Interviewer: The target is the mRNA interferase YoeB from the Parcubacteria group: MTVYYHPHFQRSWRRLDRQIRERVEEKVALFRRDPFHIRLDTHRLHGKLKRFWSFSVDGRYRILFEFLDKTKTEAVFLDVGDHRIYR

The starting design is this nanobody: DVQLVESGGGLVQPGGSLRLSCAASGFTLSRYGTGWFRQAPGKEREFIGAIRGGSGNTYYADSEQGRFTISRDNSKNTLYLQMNSLRPEDTAVYYCAKPLFKDQDNFPIGSFGYWGQGTLVTVSS

The predicted pose of the binder on its target:
Amino acid sequence: MTVYYHPHFQRSWRRLDRQIRERVEEKVALFRRDPFHIRLDTHRLHGKLKRFWSFSVDGRYRILFEFLDKTKTEAVFLDVGDHRIYR
Amino acid sequence: DVQLVESGGGLVQPGGSLRLSCAASGFTLSRYGTGWFRQAPGKEREFIGAIRGGSGNTYYADSEQGRFTISRDNSKNTLYLQMNSLRPEDTAVYYCAKPLFKDQDNFPIGSFGYWGQGTLVTVSS
């Protein structure tokens, strides 16, 4: 699984506390191995955001992303944060 | 505080050699992959090659066969680029870079998030 990091994701990543950044790194590694691993709770969004997906970092933080191909072998991470990333 | 500082650039004659250094701080080269890029005037930034964390295996762009060698010194936390048989077309600003996350099977250009200021290499007679 190949992952790209949008500049907006990189800015949000840098604003996170160290503890959250470590959890993000763990979950990103899991996502690369298996993007639909049960612990990630990966799902497609609805409405205006229907081309986007998210997965869980922990109980509070999620990563907003988009698959770049129909076979789901490449993804771009767009943002990381709590539930406000959907607004 | 991730910081990357390139050095060793300068003016060199065609056919010459030059060794660039990248001093890293805020992370450990033995745990993160790092790579070399360059940008010639009026061109986009181009991947040269990278060294993986952990293993230390090197990987080079298809276009960079045999003339450039990447190495690291873990005790000095420093990455090197040895450039041989230099040509005027190698004139560029050379950058070292770190990906956002440690462990990787590949080095796509979009996975690098930390960059040095660059060091200028000019190949001219």

How does it sit?

Designer: It has no reliably predicted placement. Every structure and outcome here is computed, with no experimental confirmation. Numbering is sequential along each chain, without an antibody scheme.

Interviewer: Call the best design so far the parent sequence. Can I order F101H with S111F without worrying about losing binding?

Designer: No, predicted binding drops. Both swaps are in CDR3, the third binding loop, but neither version settles into place, so contacts can't explain it.

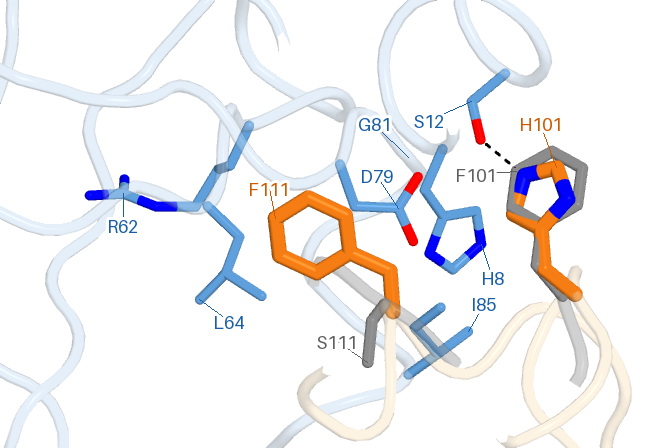
F101H and S111F near target His8, Arg62 and Leu64, with the old binder laid onto the new pose, old side chains gray, new ones orange and target residues blue. Throughout, dashed lines are the polar contacts of just the one model drawn; some don't hold up in repeat predictions, and the text doesn't count them.

Interviewer: Characterise the effect of L100F with K102T.

Designer: Unfavourable: modelled binding suffers. CDR3 gains a ring and loses a charge, still without a dependable pose.

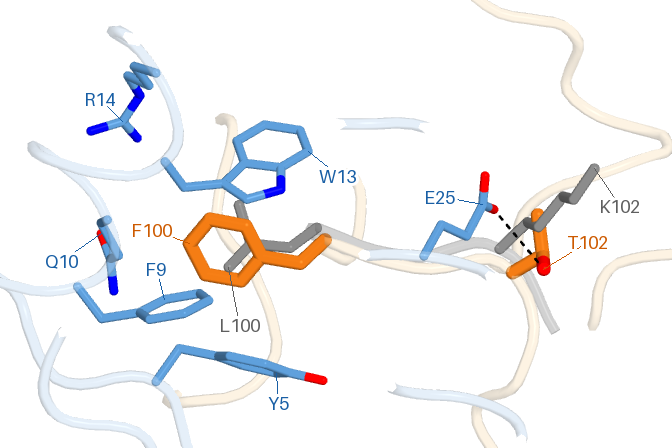
L100F and K102T near target Tyr5, Trp13 and Glu25.

Interviewer: Does L100M with Y114E weaken or strengthen binding?

Designer: It strengthens predicted binding, and this becomes the parent sequence. A defined pose appears. In CDR3, Met100 rests against target Tyr5, Phe9, Gln10 and Trp13, while Glu114 meets target Trp13 and forms a salt bridge with Arg21. Flexible methionine plausibly fits the aromatic patch, and glutamate complements arginine, though the swaps share the credit.

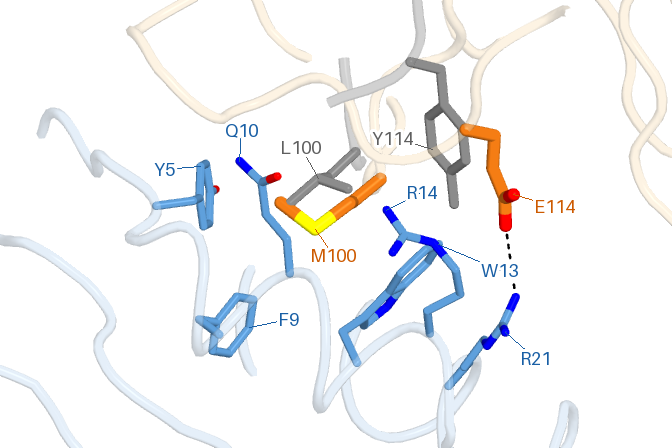
L100M and Y114E near target Phe9, Trp13 and Arg21.

Interviewer: M100F with F101Y: good idea or bad?

Designer: Bad; expected binding falls sharply and the pose becomes uncertain. In the parent sequence, Phe101 nestles beside Met100 among target Tyr5, Phe9, Trp13, Val24, Glu25 and Val28. That largely nonpolar pocket may not accommodate another ring or a hydroxyl.

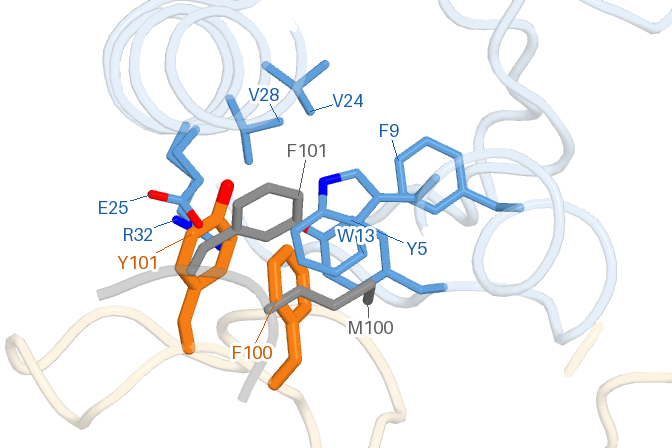
M100F and F101Y near target Phe9, Trp13 and Val28.

Interviewer: Would D103G with S111N hurt?

Designer: Yes, it's predicted to hurt. Binder Asp103 grazes target Arg32 and binder Ser111 lies against target Tyr5, whereas the variant has no clear placement. Glycine may loosen the loop, or asparagine may crowd the tyrosine.

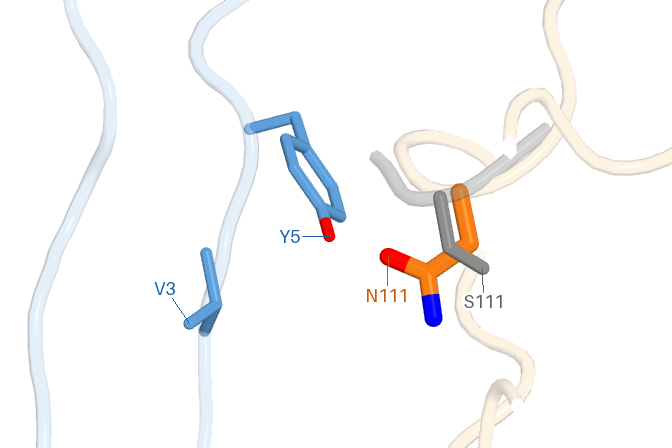
S111N near target Val3 and Tyr5.

Interviewer: Can I safely order S111M with G113P?

Designer: No, predicted binding drops steeply, leaving no settled pose. Binder Gly113 hydrogen-bonds through its backbone to target Arg14. Proline could distort that backbone, and methionine adds bulk beside target Tyr5.

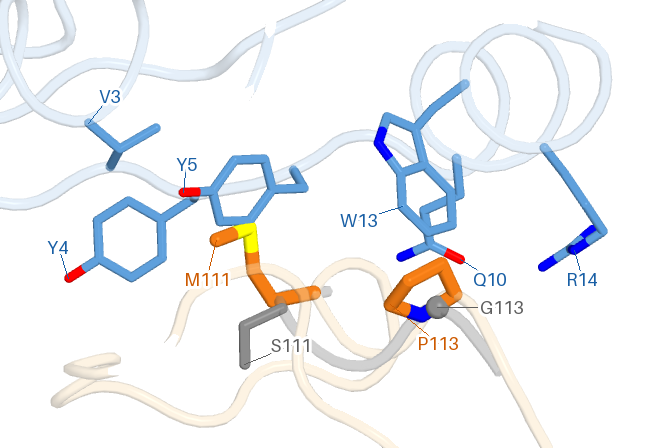
S111M and G113P, laid onto the earlier pose, near target Tyr5 and Arg14.

Interviewer: Characterise K102N with D103Y.

Designer: Unfavourable: computed binding suffers and placement becomes unclear. Binder Lys102 lies against target Glu25, its backbone bonding to that residue and Arg32. Losing a positive charge near the glutamate, or a negative one near the arginine, may be responsible.

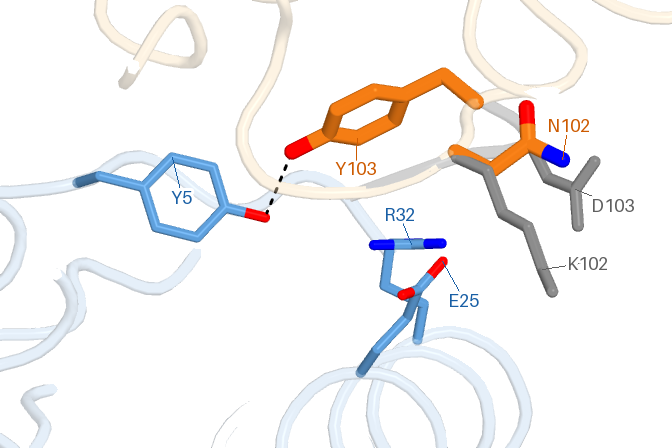
K102N and D103Y near target Glu25 and Arg32.

Interviewer: Does P108N with S111F weaken or strengthen binding?

Designer: It greatly weakens predicted binding. Binder Pro108 and Ser111 sit against target Tyr4 and Tyr5 respectively, and the variant has no trustworthy pose. The loop may miss proline's stiffness or lack room for phenylalanine.

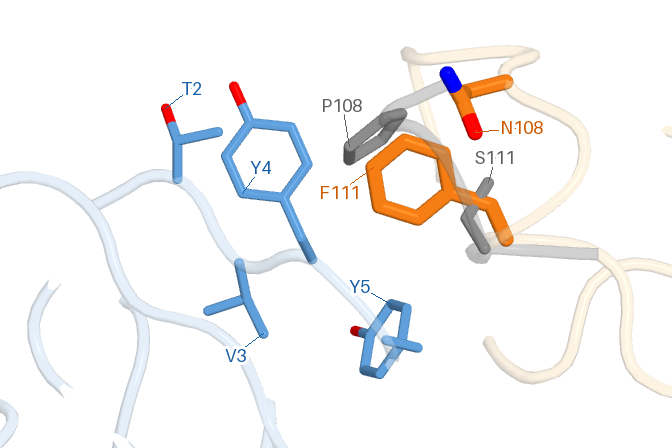
P108N and S111F near target Tyr4 and Tyr5.

Interviewer: N106G, I109A, S111G and G113A together: good idea or bad?

Designer: Bad; modelled binding plunges and the pose is unresolved. Binder Asn106 has no steady contact to lose, but Ile109 pairs backbone to backbone with target Tyr5. Extra glycines might leave that stretch too floppy, though four swaps obscure the cause.

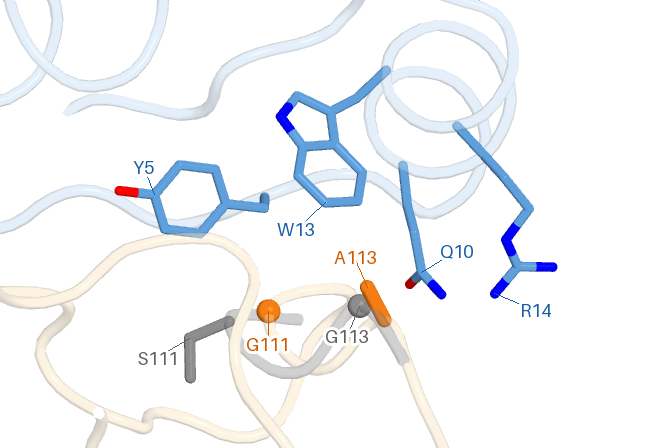
S111G and G113A near target Tyr5 and Arg14.

Interviewer: Would D103G with I109Y hurt?

Designer: Yes, it's predicted to hurt badly, with no firm placement. Tyrosine could in principle keep binder Ile109's backbone bond, so altered loop shape is one possibility, as is losing the acid near target Arg32.

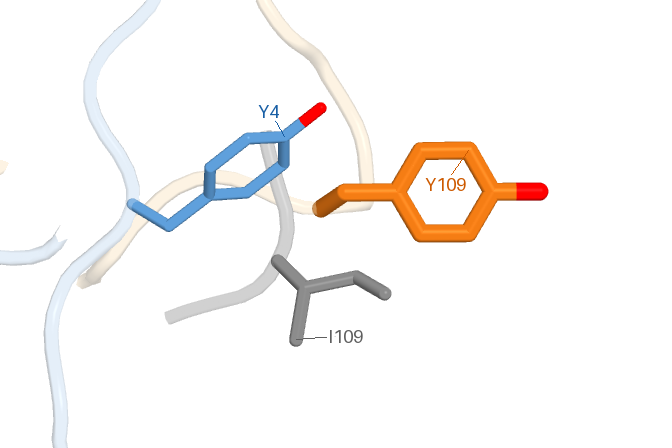
I109Y near target Tyr4.

Interviewer: Can I order P108S with G113I without losing binding?

Designer: Yes, binding is expected to improve, and both swaps enter the parent sequence. Binder Ser108 still meets target Tyr4. Binder Ile113 keeps the backbone bond and adds packing against target Gln10, Trp13 and Arg14, plausibly covering more of that helix. Elsewhere, hydrogen bonds form to target Val3 and Arg32, while binder Tyr32 lets go of target Glu25.

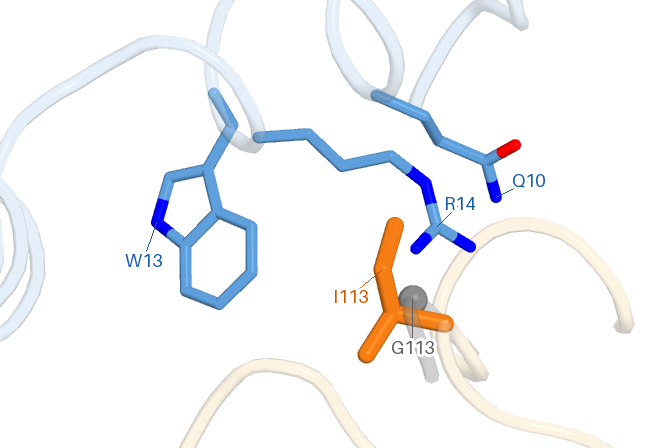
G113I near target Gln10, Trp13 and Arg14.

Interviewer: Characterise M100L with I113L.

Designer: Strongly unfavourable for predicted binding. Both outgoing side chains touch target Trp13, and the variant has no definite pose. Leucine is also hydrophobic, so shape probably matters at one or both positions.

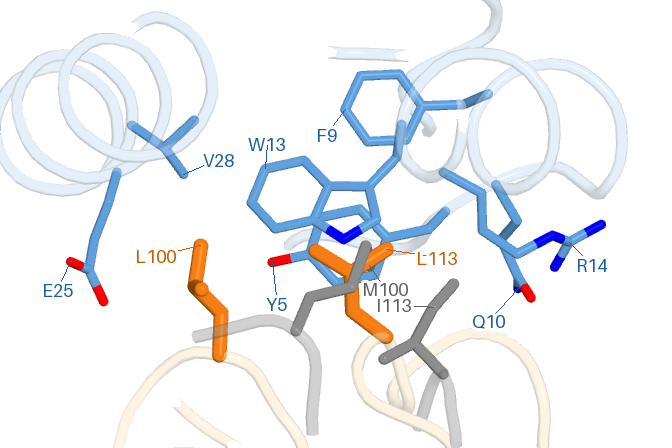
M100L and I113L near target Tyr5, Trp13 and Arg14.

Interviewer: Do Q104E, N106M, F112S and I113M weaken or strengthen binding?

Designer: They weaken modelled binding severely, and the pose is lost. Beforehand, binder Gln104 skims target Arg32, Asn106 bonds to target Val3's backbone, and Phe112's backbone bonds to target Gln10. Methionine can't replace asparagine's bond, but losing the phenylalanine ring or isoleucine's fit could matter equally.

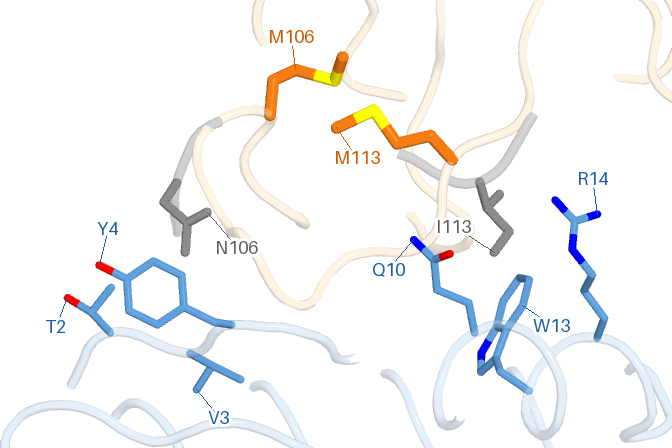
N106M and I113M, laid onto the earlier pose, near target Val3 and Trp13.

Interviewer: D103E with G110N: good idea or bad?

Designer: Good; predicted affinity rises, and both are carried forward. Binder Asn110 keeps glycine's backbone bond to target Gln10, and now leans on target Tyr5 and bonds to its backbone. That added grip may explain the gain, since binder Glu103 retains a backbone bond to target Arg32 but loses aspartate's salt bridge.

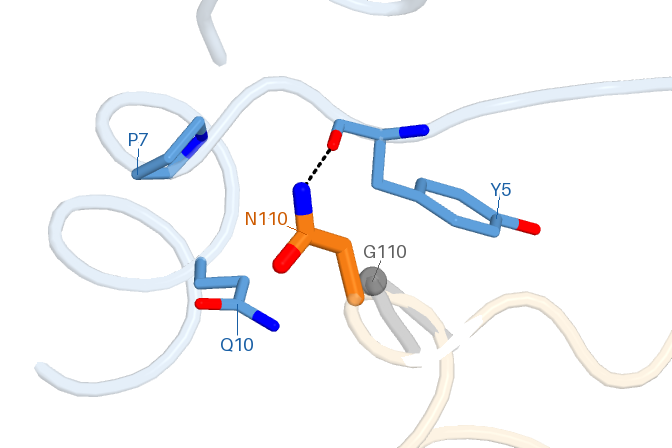
G110N near target Tyr5, Pro7 and Gln10.

Interviewer: Would N106D with I113V hurt?

Designer: Yes, the predicted loss is large, although a pose survives. Binder Asp106 still touches target Tyr4 but loses the bond to Val3's backbone, probably because aspartate lacks asparagine's hydrogen donor. The shorter binder Val113 keeps its backbone bond to target Arg14 but stops packing there. Binder Glu114 also loses a salt bridge to that arginine.

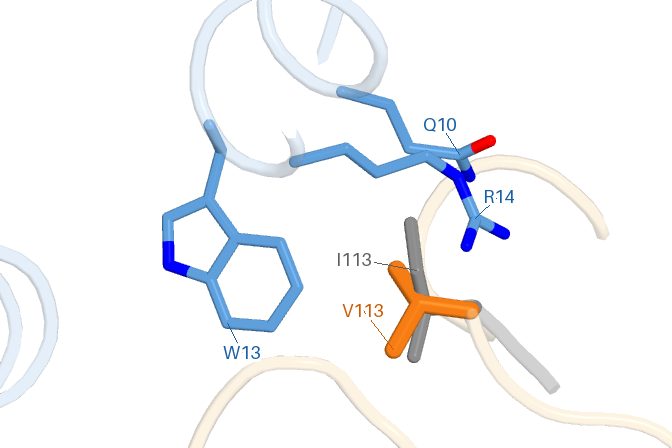
I113V near target Gln10, Trp13 and Arg14.

Interviewer: Can I safely order L29I, N57S, S108P and I113G?

Designer: Yes, computed binding improves, making this the parent sequence. Binder positions 29 and 57, in CDR1 and CDR2, make no steady contact before or after. The restored Pro108 meets target Tyr5, while Gly113 gives up isoleucine's packing and keeps the backbone bond. Binder Tyr32 regains target Glu25, and binder Glu103 bonds to target Tyr5. The loop may sit better overall, but this trial isolates no swap.

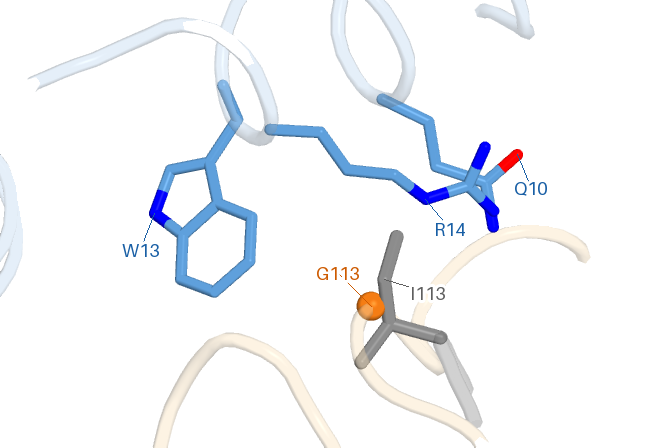
I113G near target Gln10, Trp13 and Arg14.

Interviewer: Characterise F101H, E103Y, I109V and N110G together.

Designer: Very unfavourable: predicted binding suffers and no clear pose remains. Binder Ile109 only brushes target Tyr5, so likelier causes are polar histidine in the pocket, losing Glu103's salt bridge, by now formed with target Arg32, or losing Asn110's hold on target Tyr5.

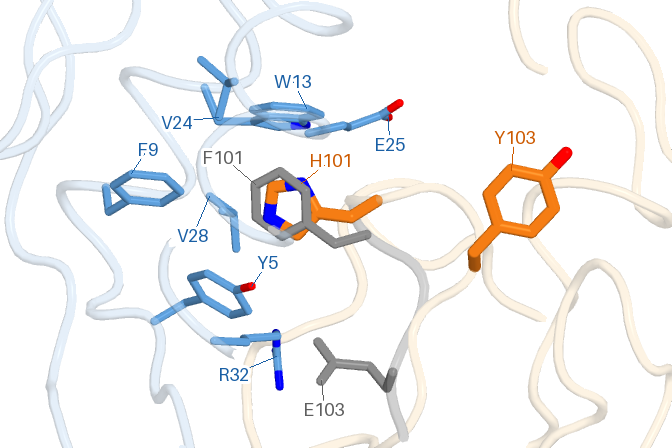
F101H and E103Y near target Tyr5, Val28 and Arg32.

Interviewer: Does F101G with E114M weaken or strengthen binding?

Designer: It weakens expected binding sharply, leaving placement uncertain. Glycine removes the ring filling the pocket, and methionine can't form the salt bridge to target Arg21. Either could account for it.

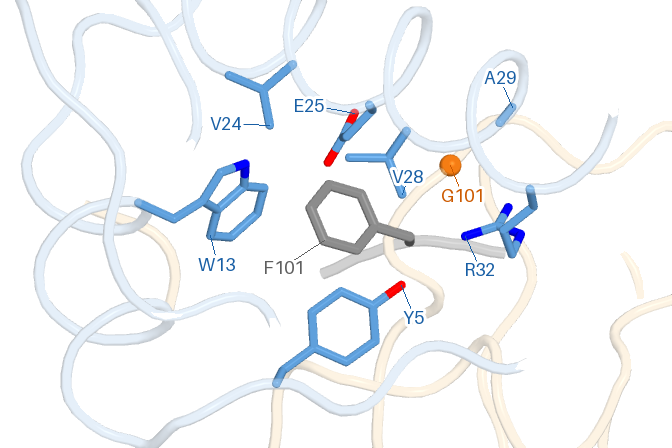
F101G near target Trp13, Val24 and Val28.

Interviewer: Which design comes out best?

Designer: The one carrying L29I, N57S, L100M, D103E, G110N and Y114E. It has a confidently modelled interface and far better predicted binding than the start: DVQLVESGGGLVQPGGSLRLSCAASGFTISRYGTGWFRQAPGKEREFIGAIRGGSGSTYYADSEQGRFTISRDNSKNTLYLQMNSLRPEDTAVYYCAKPMFKEQDNFPINSFGEWGQGTLVTVSS

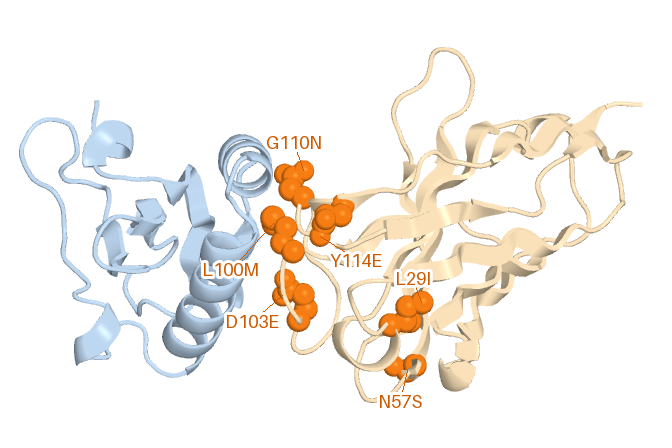
The whole final complex, with the target pale blue, the binder pale orange and side chains that differ from the start as orange spheres.

Interviewer: What does this target want from a binder?

Designer: The predictions favor a CDR3 with a hydrophobic centre: flexible Met100 and aromatic Phe101 against target Tyr5, Phe9 and Trp13. Around it, they favor acids at binder positions 103 and 114, facing target Arg32 and Arg21, and asparagine at 110 to reach target Tyr5's backbone. Binder Pro108 and a small Ser111 rest on that same tyrosine. The binder's Tyr32 and its backbone at 102, 112 and 113 add hydrogen bonds, with both glycine and isoleucine appearing at 113 in improved designs.

They argue against a polar or missing ring at binder position 101, leucine or phenylalanine at 100, bulk at 111, and removing Asn106 or either acid. Since every trial combines swaps, each of these preferences is an inference.